# Substitutions in an antibody Fv modelled against a DrrA-like C-terminal domain

The surface covered by the binder comprised a glutamate-rich loop, the helix following it and the end of another helix. It belonged to a Nitrososphaerota protein containing a daunorubicin resistance ATP-binding protein DrrA1-3-like C-terminal domain.

Target sequence: MDLGKIVAEGSPEDLKNRYGPKAVIDVELSKPPEEPEVVVEKVKQYASGDGVIYRNGGLRVHVNDPDIASPKIVSEMVGMGVGLKTLKITTPTLEDVFLRLTGRRLIEE

Starting Fv: VH: QVQLQESGAELVRPGASVKLSCKASGYSFDLSYMNWVKQRPGQGLEWIGNIWLGDGDKNYNQKFKDKATLTVDKSSNTAYIQLSSPTSEDSAVYYCTRRFKGVRYWGQGTTLTVSA VL: DIQLTQSPALMSASPGEKVTMTCSASSSVGGVYWYQQKPRSSPKPWIYLTSISVSGVPARFSGSGSGTSYSLTISSMEAEDAATYYCQQASGQPSTFGGGTKLELK

Structure prediction before any mutation:
């Protein structure tokens, strides 16, 4: 996989295992938090790198171990009075890994 | 561009329920929280709770859960705080506050005096 | 509840003096707000997100800190700066305020 340079090599599954977080936690909030900056900062403690994205009343958190991270994220949100609507744990896609390594989408023009 | 206009000063007898108002102007009334804060000399500033102006969902400080009721009327862009069974401890200035682009703006305050 | 302790409760400064007041939290918060309040007036927003000055606040005011320790600094005291200053955290519920620092002109 590359963009004119070799950035990383391996099968799609190998790349996800070596360079990606082990899971993505997608949280849908019942309402936008009054203090979104604080929510991001508190949740970053449990994320891989800078792997917290806040958009459209939701959070996407890249984590190494969702079994450890998810209850801690929920606990922080309860403490902040932030209502959760849904929480989903998924495996990062190859596009997610590519974007983190390069800052670009998997398909570029 | 954020303007908060609170109702005028109130003098009430103990036990007579009272309802204070906060009219908001500016963009996105129903896409923000309205917060209420109590100020007494010697007690400082106390957060009472907030209400989501879109659907009326509320969060209360436990201390005020049985004293205050927060409501909203979207048709008039007005938030309310109702104080049940007021006592002299409820005499204070009550502020509404609203966060916009990181800054918390305050109304002018409503002085409530509960007579002996 | 997260308690905010402001120090000192009362202080004086002469014109031109550097003023520093503190706000300590009982547990870590994501930032604080600072307010200036003069008698017979509502609190005025002064600093938000720990260190960002509200529009119209003189450049001599600055905020700093992280975690449990925050401060407000006036680089050079002016007579108009005499007021009570409050800090607030809104990271945890309930949101809480410090007890205030009353700053007087010496």
């Amino acid at each position: 996989m590359d963009l004119g340079k070799i950035v990383a090599e391996g099968s799609p599954e190998d790349l996800k295992n070596r360079y990606g977080p082990k899971a993505v936690i997608d949280v849908e909030l019942s309402k936008p938090p009054e203090e979104p900056e604080v929510v991001v900062e508190k949740v970053k403690q449990y994320a891989s790198g800078d792997g917290v994205i806040y958009r459209n009343g939701g959070l996407r958190v890249h984590v190494n171990d969702p079994d450890i991270a998810s209850p801690k994220i929920v606990s922080e949100m309860v403490g902040m009075g932030v209502g959760l609507k849904t929480l989903k744990i998924t495996t990062p896609t190859l596009e997610d890994v590519f974007l983190r390594l390069t800052g670009r989408r998997l398909i570029e023009e | 561009q954020v303007q908060l206009q609170e109702s005028g000063a109130e003098l009430v007898r103990p036990g007579a329920s009272v309802k204070l108002s906060c009219k908001a102007s500016g963009y996105s009334f129903d896409l923000s929280y309205m917060n209420w804060v109590k100020q007494r000399p010697g007690q400082g500033l106390e957060w009472i709770g907030n209400i989501w102006l879109g659907d009326g969902d509320k969060n209360y400080n436990q201390k005020f859960k049985d004293k205050a009721t927060l409501t909203v009327d979207k048709s008039s862009n007005t938030a309310y705080i109702q104080l049940s069974s007021p006592t002299s401890e409820d005499s204070a200035v009550y502020y509404c506050t609203r966060r916009f682009k990181g800054v918390r703006y305050w109304g002018q305050g409503t002085t409530l005096t509960v007579s002996a | 509840d997260i308690q905010l302790t402001q120090s000192p409760a009362l202080m004086s400064a002469s014109p031109g003096e550097k003023v520093t007041m503190t706000c300590s939290a009982s547990s870590s918060v994501g930032g604080v707000y600072w307010y200036q309040q003069k008698p017979r007036s509502s609190p005025k927003p002064w600093i938000y997100l720990t260190s960002i000055s509200v529009s119209g606040v003189p450049a001599r005011f600055s905020g700093s800190g992280s975690g449990t320790s925050y401060s407000l600094t006036i680089s050079s005291m002016e007579a108009e700066d005499a007021a009570t200053y409050y800090c607030q955290q809104a990271s945890g519920q309930p949101s809480t305020f410090g007890g205030g620092t009353k700053l007087e002109l010496k």

All structures and binding effects described here were computed, and none was measured experimentally. Numbering is sequential along each chain. Binder residues carry the prefix VH or VL, and all others belong to the target. Each mutant was made from, and compared with, the best design so far.

## 1. VH Y33L and VL S28E

VH Tyr33 hydrogen-bonded to the backbone of target Pro32 and lay against Glu34, while the VL Ser28 backbone bonded to Lys42. The mutant combining VH Y33L and VL S28E was predicted to bind far more weakly and was discarded. No reliable complex emerged, and the effects of the substitutions could not be separated.

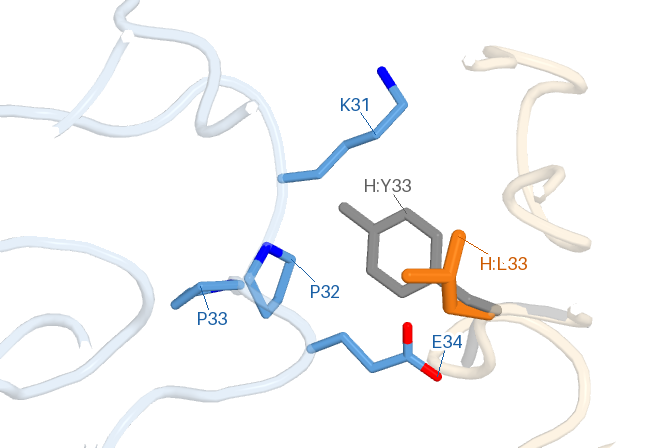
VH Y33L overlaid on the earlier pose, with the old side chain gray, the new one orange and target Lys31 to Glu34 blue. Dashes in these pictures mark polar contacts in a single prediction; a bond that most other predictions lack is treated as absent in the text.

## 2. VL Q93L

VL Q93L replaced a glutamine that rested on target Gly81 and shared a backbone-to-backbone hydrogen bond with Gly79. The substitution was predicted to be tolerated, without gain, and was not kept. Leucine only grazed Met80 and Gly81, which suggested that the original contacts were dispensable here.

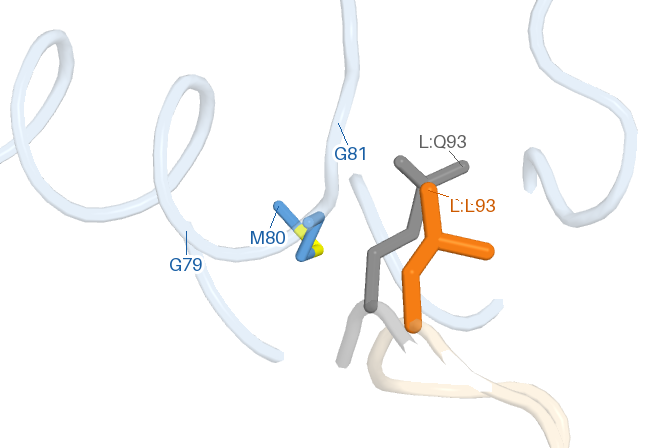
VL Q93L beside target Gly79, Met80 and Gly81.

## 3. VH R104Y

VH R104Y exchanged an arginine that formed salt bridges with target Glu34 and Glu35. Predicted affinity fell sharply, and the arginine was retained. The mutant could not be placed reliably on the target, probably because neutral tyrosine could not balance the adjacent carboxylates.

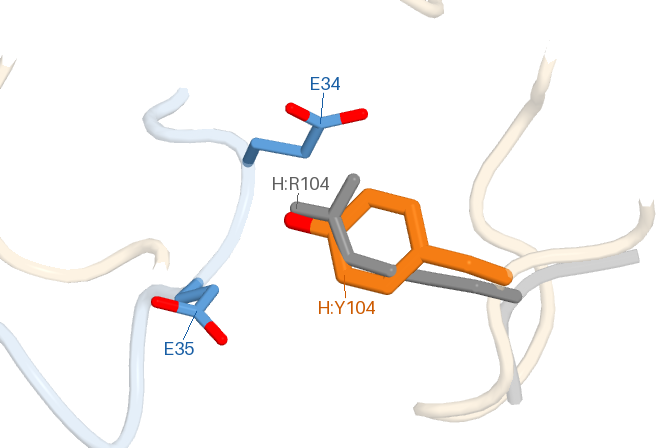
VH R104Y beside target Glu34 and Glu35.

## 4. VH R104Y and VL L49V

VH R104Y, at the partner of target Glu34 and Glu35, was combined with VL L49V, which shortened a leucine lying against Glu37. The mutant scored far below the starting design and was set aside. Its binding mode was uncertain. VH R104Y alone had done similar harm, so the role of the valine remained unknown.

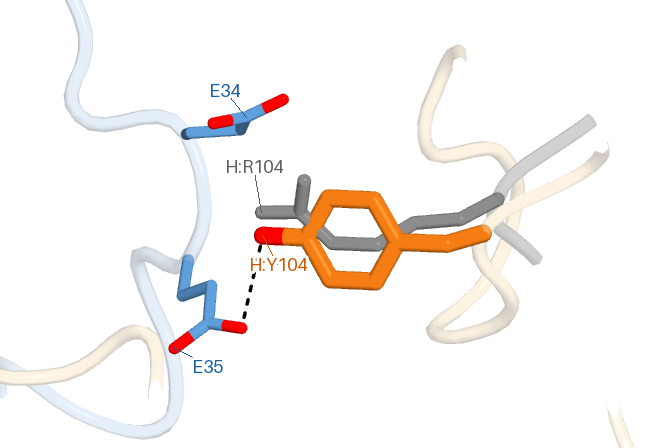
VH R104Y in the double mutant, with target Glu34 and Glu35.

## 5. VL G92T

VL G92T added a side chain where glycine had only brushed target Gly79 and Met80. Predicted affinity was essentially unchanged, and glycine stayed. Threonine made the same marginal contacts, suggesting room for a small branched residue but little for it to engage.

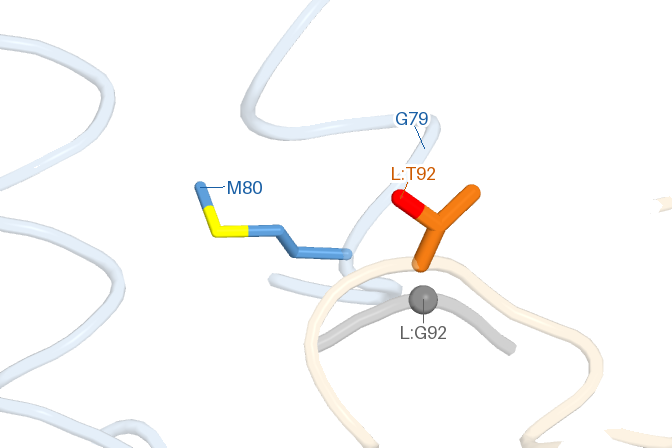
VL G92T near target Gly79 and Met80.

## 6. VH D55F

VH D55F put an aromatic ring in place of an aspartate salt-bridged to target Lys31. The predicted effect was negative, and the substitution was dropped. Phenylalanine found no lasting contact with the target, so the lost charge pairing was the likely cost.

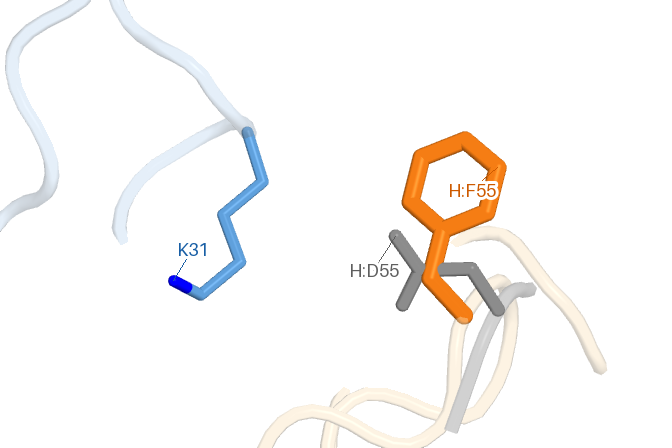
VH D55F near target Lys31.

## 7. VH R99L and VH R104G

VH Arg99 lay along target Glu34 and Glu35, bonded to the Glu34 backbone and formed salt bridges with Glu35 and Glu37. VH Arg104 paired with Glu34 and Glu35. Replacing them through R99L and R104G was predicted to be severely damaging, and both arginines stayed. No dependable pose was found, plausibly because the acidic patch had lost its positive partners.

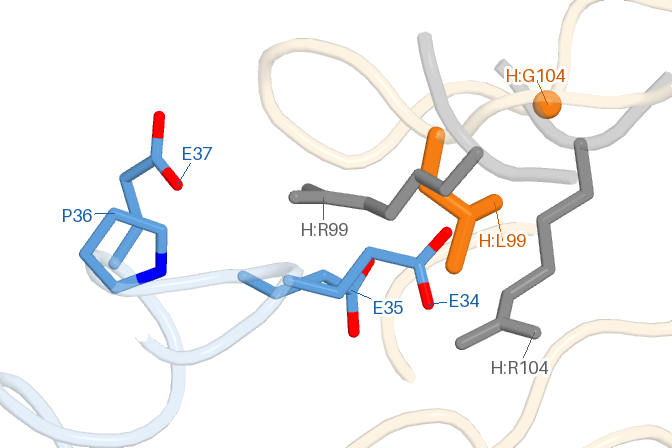
VH R99L and VH R104G with target Glu34 to Glu37.

## 8. VH Y33K and VH R104Y

VH Y33K placed a positive charge where tyrosine had met target Pro32 and Glu34, while VH R104Y removed one beside Glu34 and Glu35. Predicted affinity fell steeply, and the pair was rejected. The complex was poorly defined, and the lysine evidently did not compensate for the missing arginine.

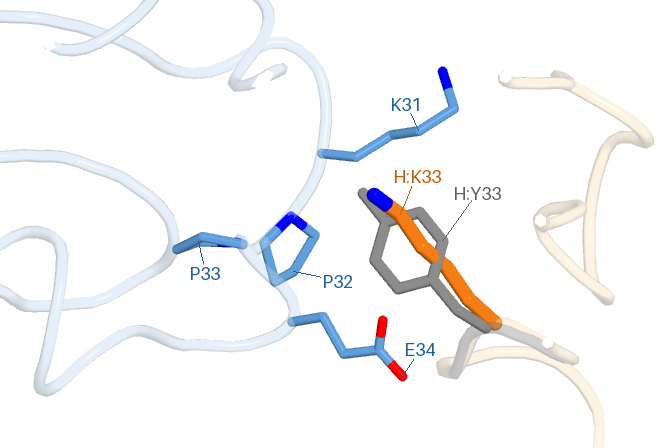
VH Y33K overlaid on the earlier pose, with target Lys31 to Glu34.

## 9. VH Y33W and VH R99Y

VH Y33W enlarged the ring contacting target Pro32 and Glu34, and VH R99Y replaced the arginine spanning Glu34, Glu35 and Glu37. This mutant scored far below the starting design and was not kept. It lacked a credible bound arrangement. Lost charge was a possible cause, although this mutant alone could not assign responsibility.

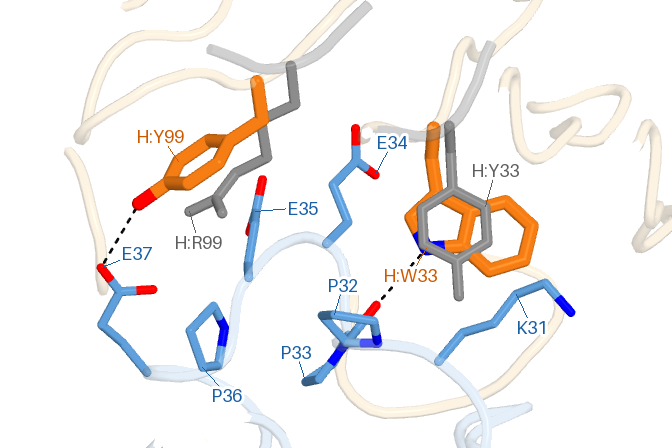
VH R99Y and VH Y33W with target Lys31 to Glu37.

## 10. VL S91G

VL S91G removed a side chain in glancing contact with target Val38, Gly79 and Met80. The predicted effect was neutral, leaving the starting design in place. The glycine backbone hydrogen-bonded to Lys42, but apparently this brought no net benefit.

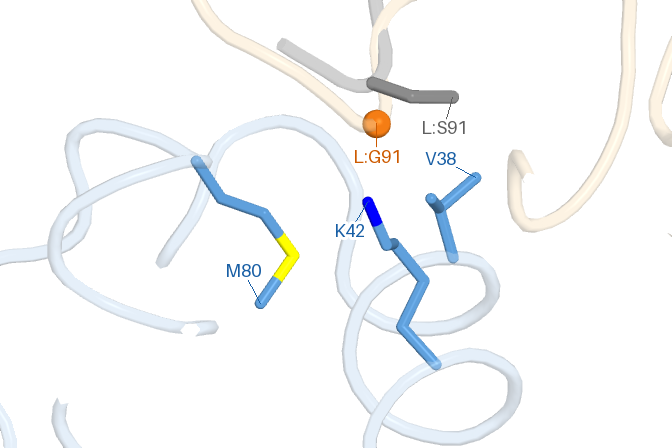
VL S91G with target Val38, Lys42 and Met80.

## 11. VH Y33N and VH D55W

VH Y33N removed the ring beside target Pro32 and Glu34, and VH D55W removed a carboxylate paired with Lys31. The mutant was predicted to bind much more weakly and was discarded. Its contacts could not be established, and the losses of packing and charge pairing may both have contributed.

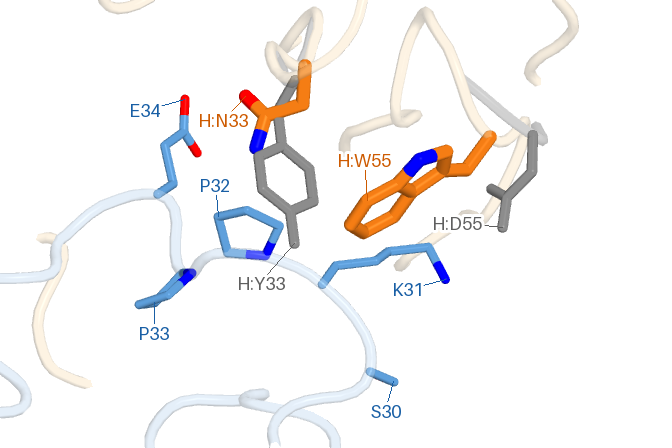
VH Y33N and VH D55W overlaid on the earlier pose, with target Ser30 to Glu34.

## 12. VH Y33A

VH Y33A left only a methyl group where tyrosine had reached the target Pro32 backbone and Glu34. It was predicted to be highly damaging and was not adopted. No trustworthy pose remained, implying that the tyrosine side chain helped to seat the target loop.

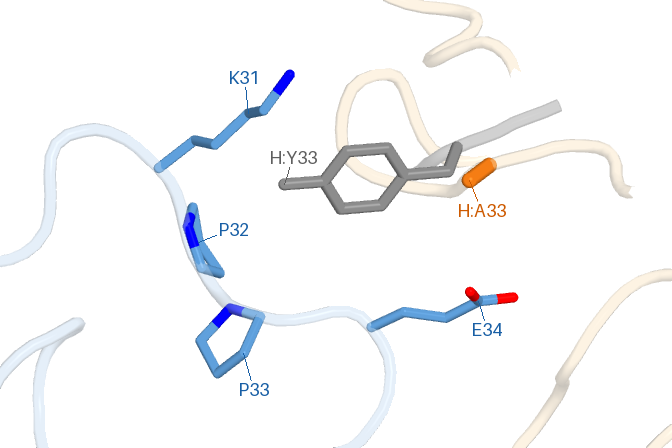
VH Y33A beside target Lys31 to Glu34.

## 13. VH Y33L and VH R99H

VH Y33L and VH R99H altered, respectively, the tyrosine at target Pro32 and Glu34 and the arginine at Glu34, Glu35 and Glu37. The predicted effect was strongly negative, and neither was kept. The binding geometry was unresolved. Leucine lacks a hydrogen-bonding side chain and histidine is mostly uncharged, so either could have been responsible.

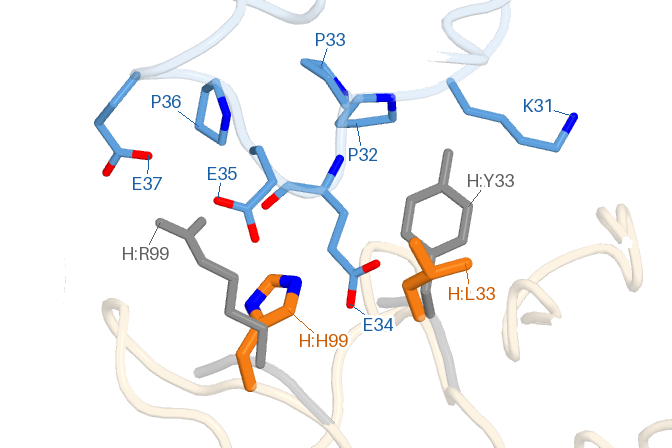
VH R99H and VH Y33L overlaid on the earlier pose, with target Lys31 to Glu37.

## 14. VH Y33W

VH Y33W alone replaced the tyrosine that bonded to the target Pro32 backbone and leaned on Glu34. The mutant was predicted to bind more tightly and became the best design so far. Tryptophan preserved these interactions and also lay against Lys31, probably because indole offers a hydrogen-bond donor on a broader ring. This pointed to VH R99Y as the harmful substitution in mutant 9.

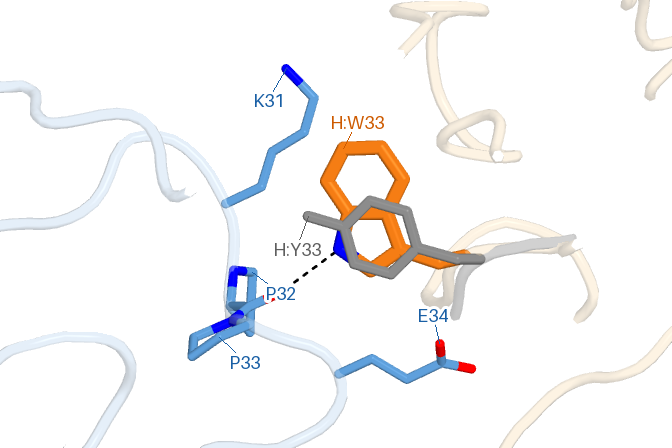
VH Y33W beside target Lys31 to Glu34.

## 15. VL S95R

In the design carrying VH Trp33, VL S95R replaced a serine that had no persistent target contact. Predicted affinity rose, and the substitution was carried forward. The arginine formed salt bridges with target Glu34 and Glu35. Meanwhile, VH Arg99 gave up its packing and salt bridge with Glu35, and VL Tyr33 moved its hydrogen bond from Glu35 to Glu37. Added positive charge at the acidic loop presumably outweighed the lost contacts.

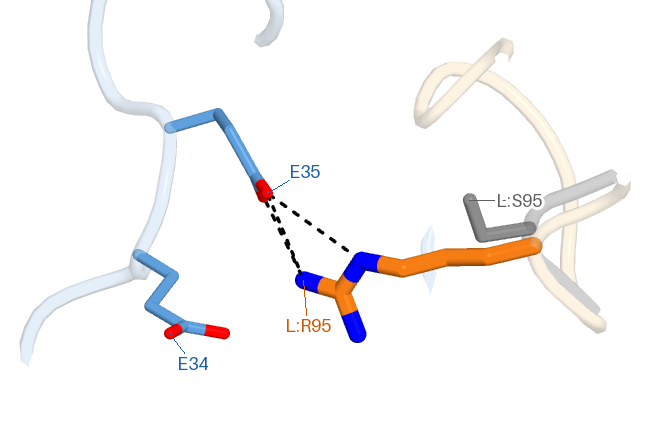
VL S95R with target Glu34 and Glu35.

## 16. VH N35Y and VH R104K

VH N35Y enlarged a residue hydrogen-bonded to target Glu34, and VH R104K shortened the basic partner of Glu34 and Glu35. The mutant scored far below the best design so far and was rejected. Tyrosine rested against Glu34 without the hydrogen bond, and lysine scarcely reached Glu35. Glu34 also lost its bond to the VH Arg99 backbone and its salt bridge with VL Arg95. Charge was conserved, so geometry was the likelier problem, though neither substitution was tested alone.

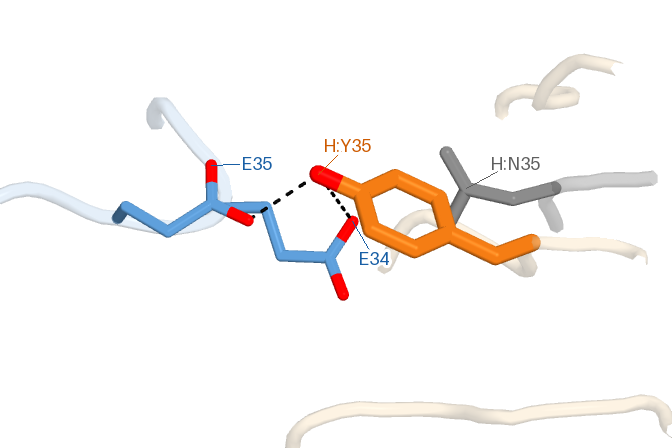
VH N35Y with target Glu34 and Glu35.

## 17. VL S91G and VL Q93E

VL S91G replaced a serine that by now lay against target Lys42, and VL Q93E replaced the glutamine whose backbone bonded to that of Gly79. The pair was predicted to be advantageous and was kept. Glycine lightly contacted Val38, Lys42 and Met80, while glutamate retained the backbone bond and rested on Gly81. VL Leu49 gained packing against Val38 and Glu41, hinting at a closer fit to the helix. VL S91G had been neutral in an earlier background and VL Q93E was never tested alone, so neither could be credited individually.

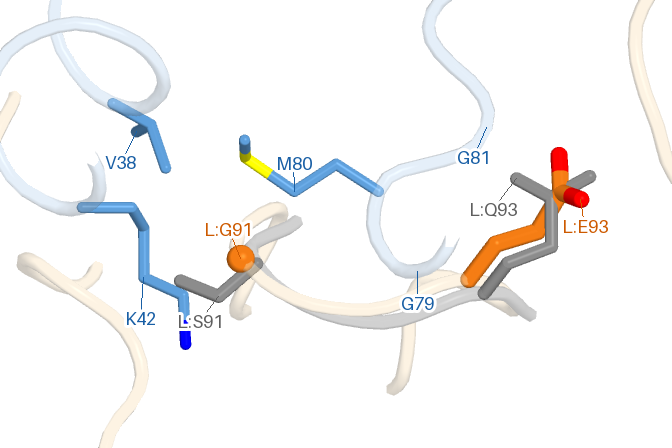
VL Q93E and VL S91G with target Val38, Lys42 and Gly79 to Gly81.

## Final design and preferences of the target

Mutant 17 was the best design overall. It carried VH Y33W with VL S91G, Q93E and S95R, had a confidently modelled interface, and was predicted to bind far more tightly than the starting Fv.

Final Fv: VH: QVQLQESGAELVRPGASVKLSCKASGYSFDLSWMNWVKQRPGQGLEWIGNIWLGDGDKNYNQKFKDKATLTVDKSSNTAYIQLSSPTSEDSAVYYCTRRFKGVRYWGQGTTLTVSA VL: DIQLTQSPALMSASPGEKVTMTCSASSSVGGVYWYQQKPRSSPKPWIYLTSISVSGVPARFSGSGSGTSYSLTISSMEAEDAATYYCQQAGGEPRTFGGGTKLELK

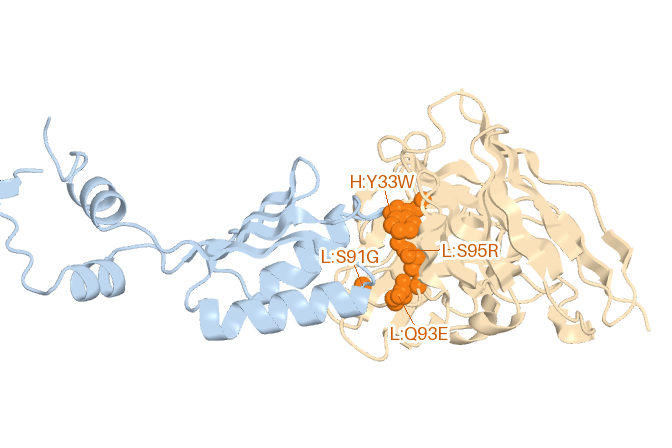
The final complex, with the target pale blue, the binder pale orange and side chains differing from the start as orange spheres.

The predictions favored arginines facing the acidic stretch of the target. In the final model, VH Arg104 paired with Glu34 and Glu35, VH Arg99 with Glu37, and VL Arg95 with Glu35, while the small polar VH Asn35 hydrogen-bonded to Glu34. Beside target Lys31 and Pro32, they favored a large aromatic hydrogen-bond donor at VH position 33, with tryptophan above tyrosine. VH Trp52 added packing there, and the acidic VH Asp55 and VH Asp57 complemented Lys31. VL Tyr33 and VL Leu49 covered the adjoining helix, and VL positions 91 to 93 accepted every substitution tried.

The predictions argued against trimming VH position 33 to alanine, or replacing VH Asp55, VH Arg99 or VH Arg104 with a neutral aromatic residue. Even a charge-preserving pair of substitutions around target Glu34 was strongly disfavored, suggesting that this site required suitable side-chain shape and reach as well as complementary charge.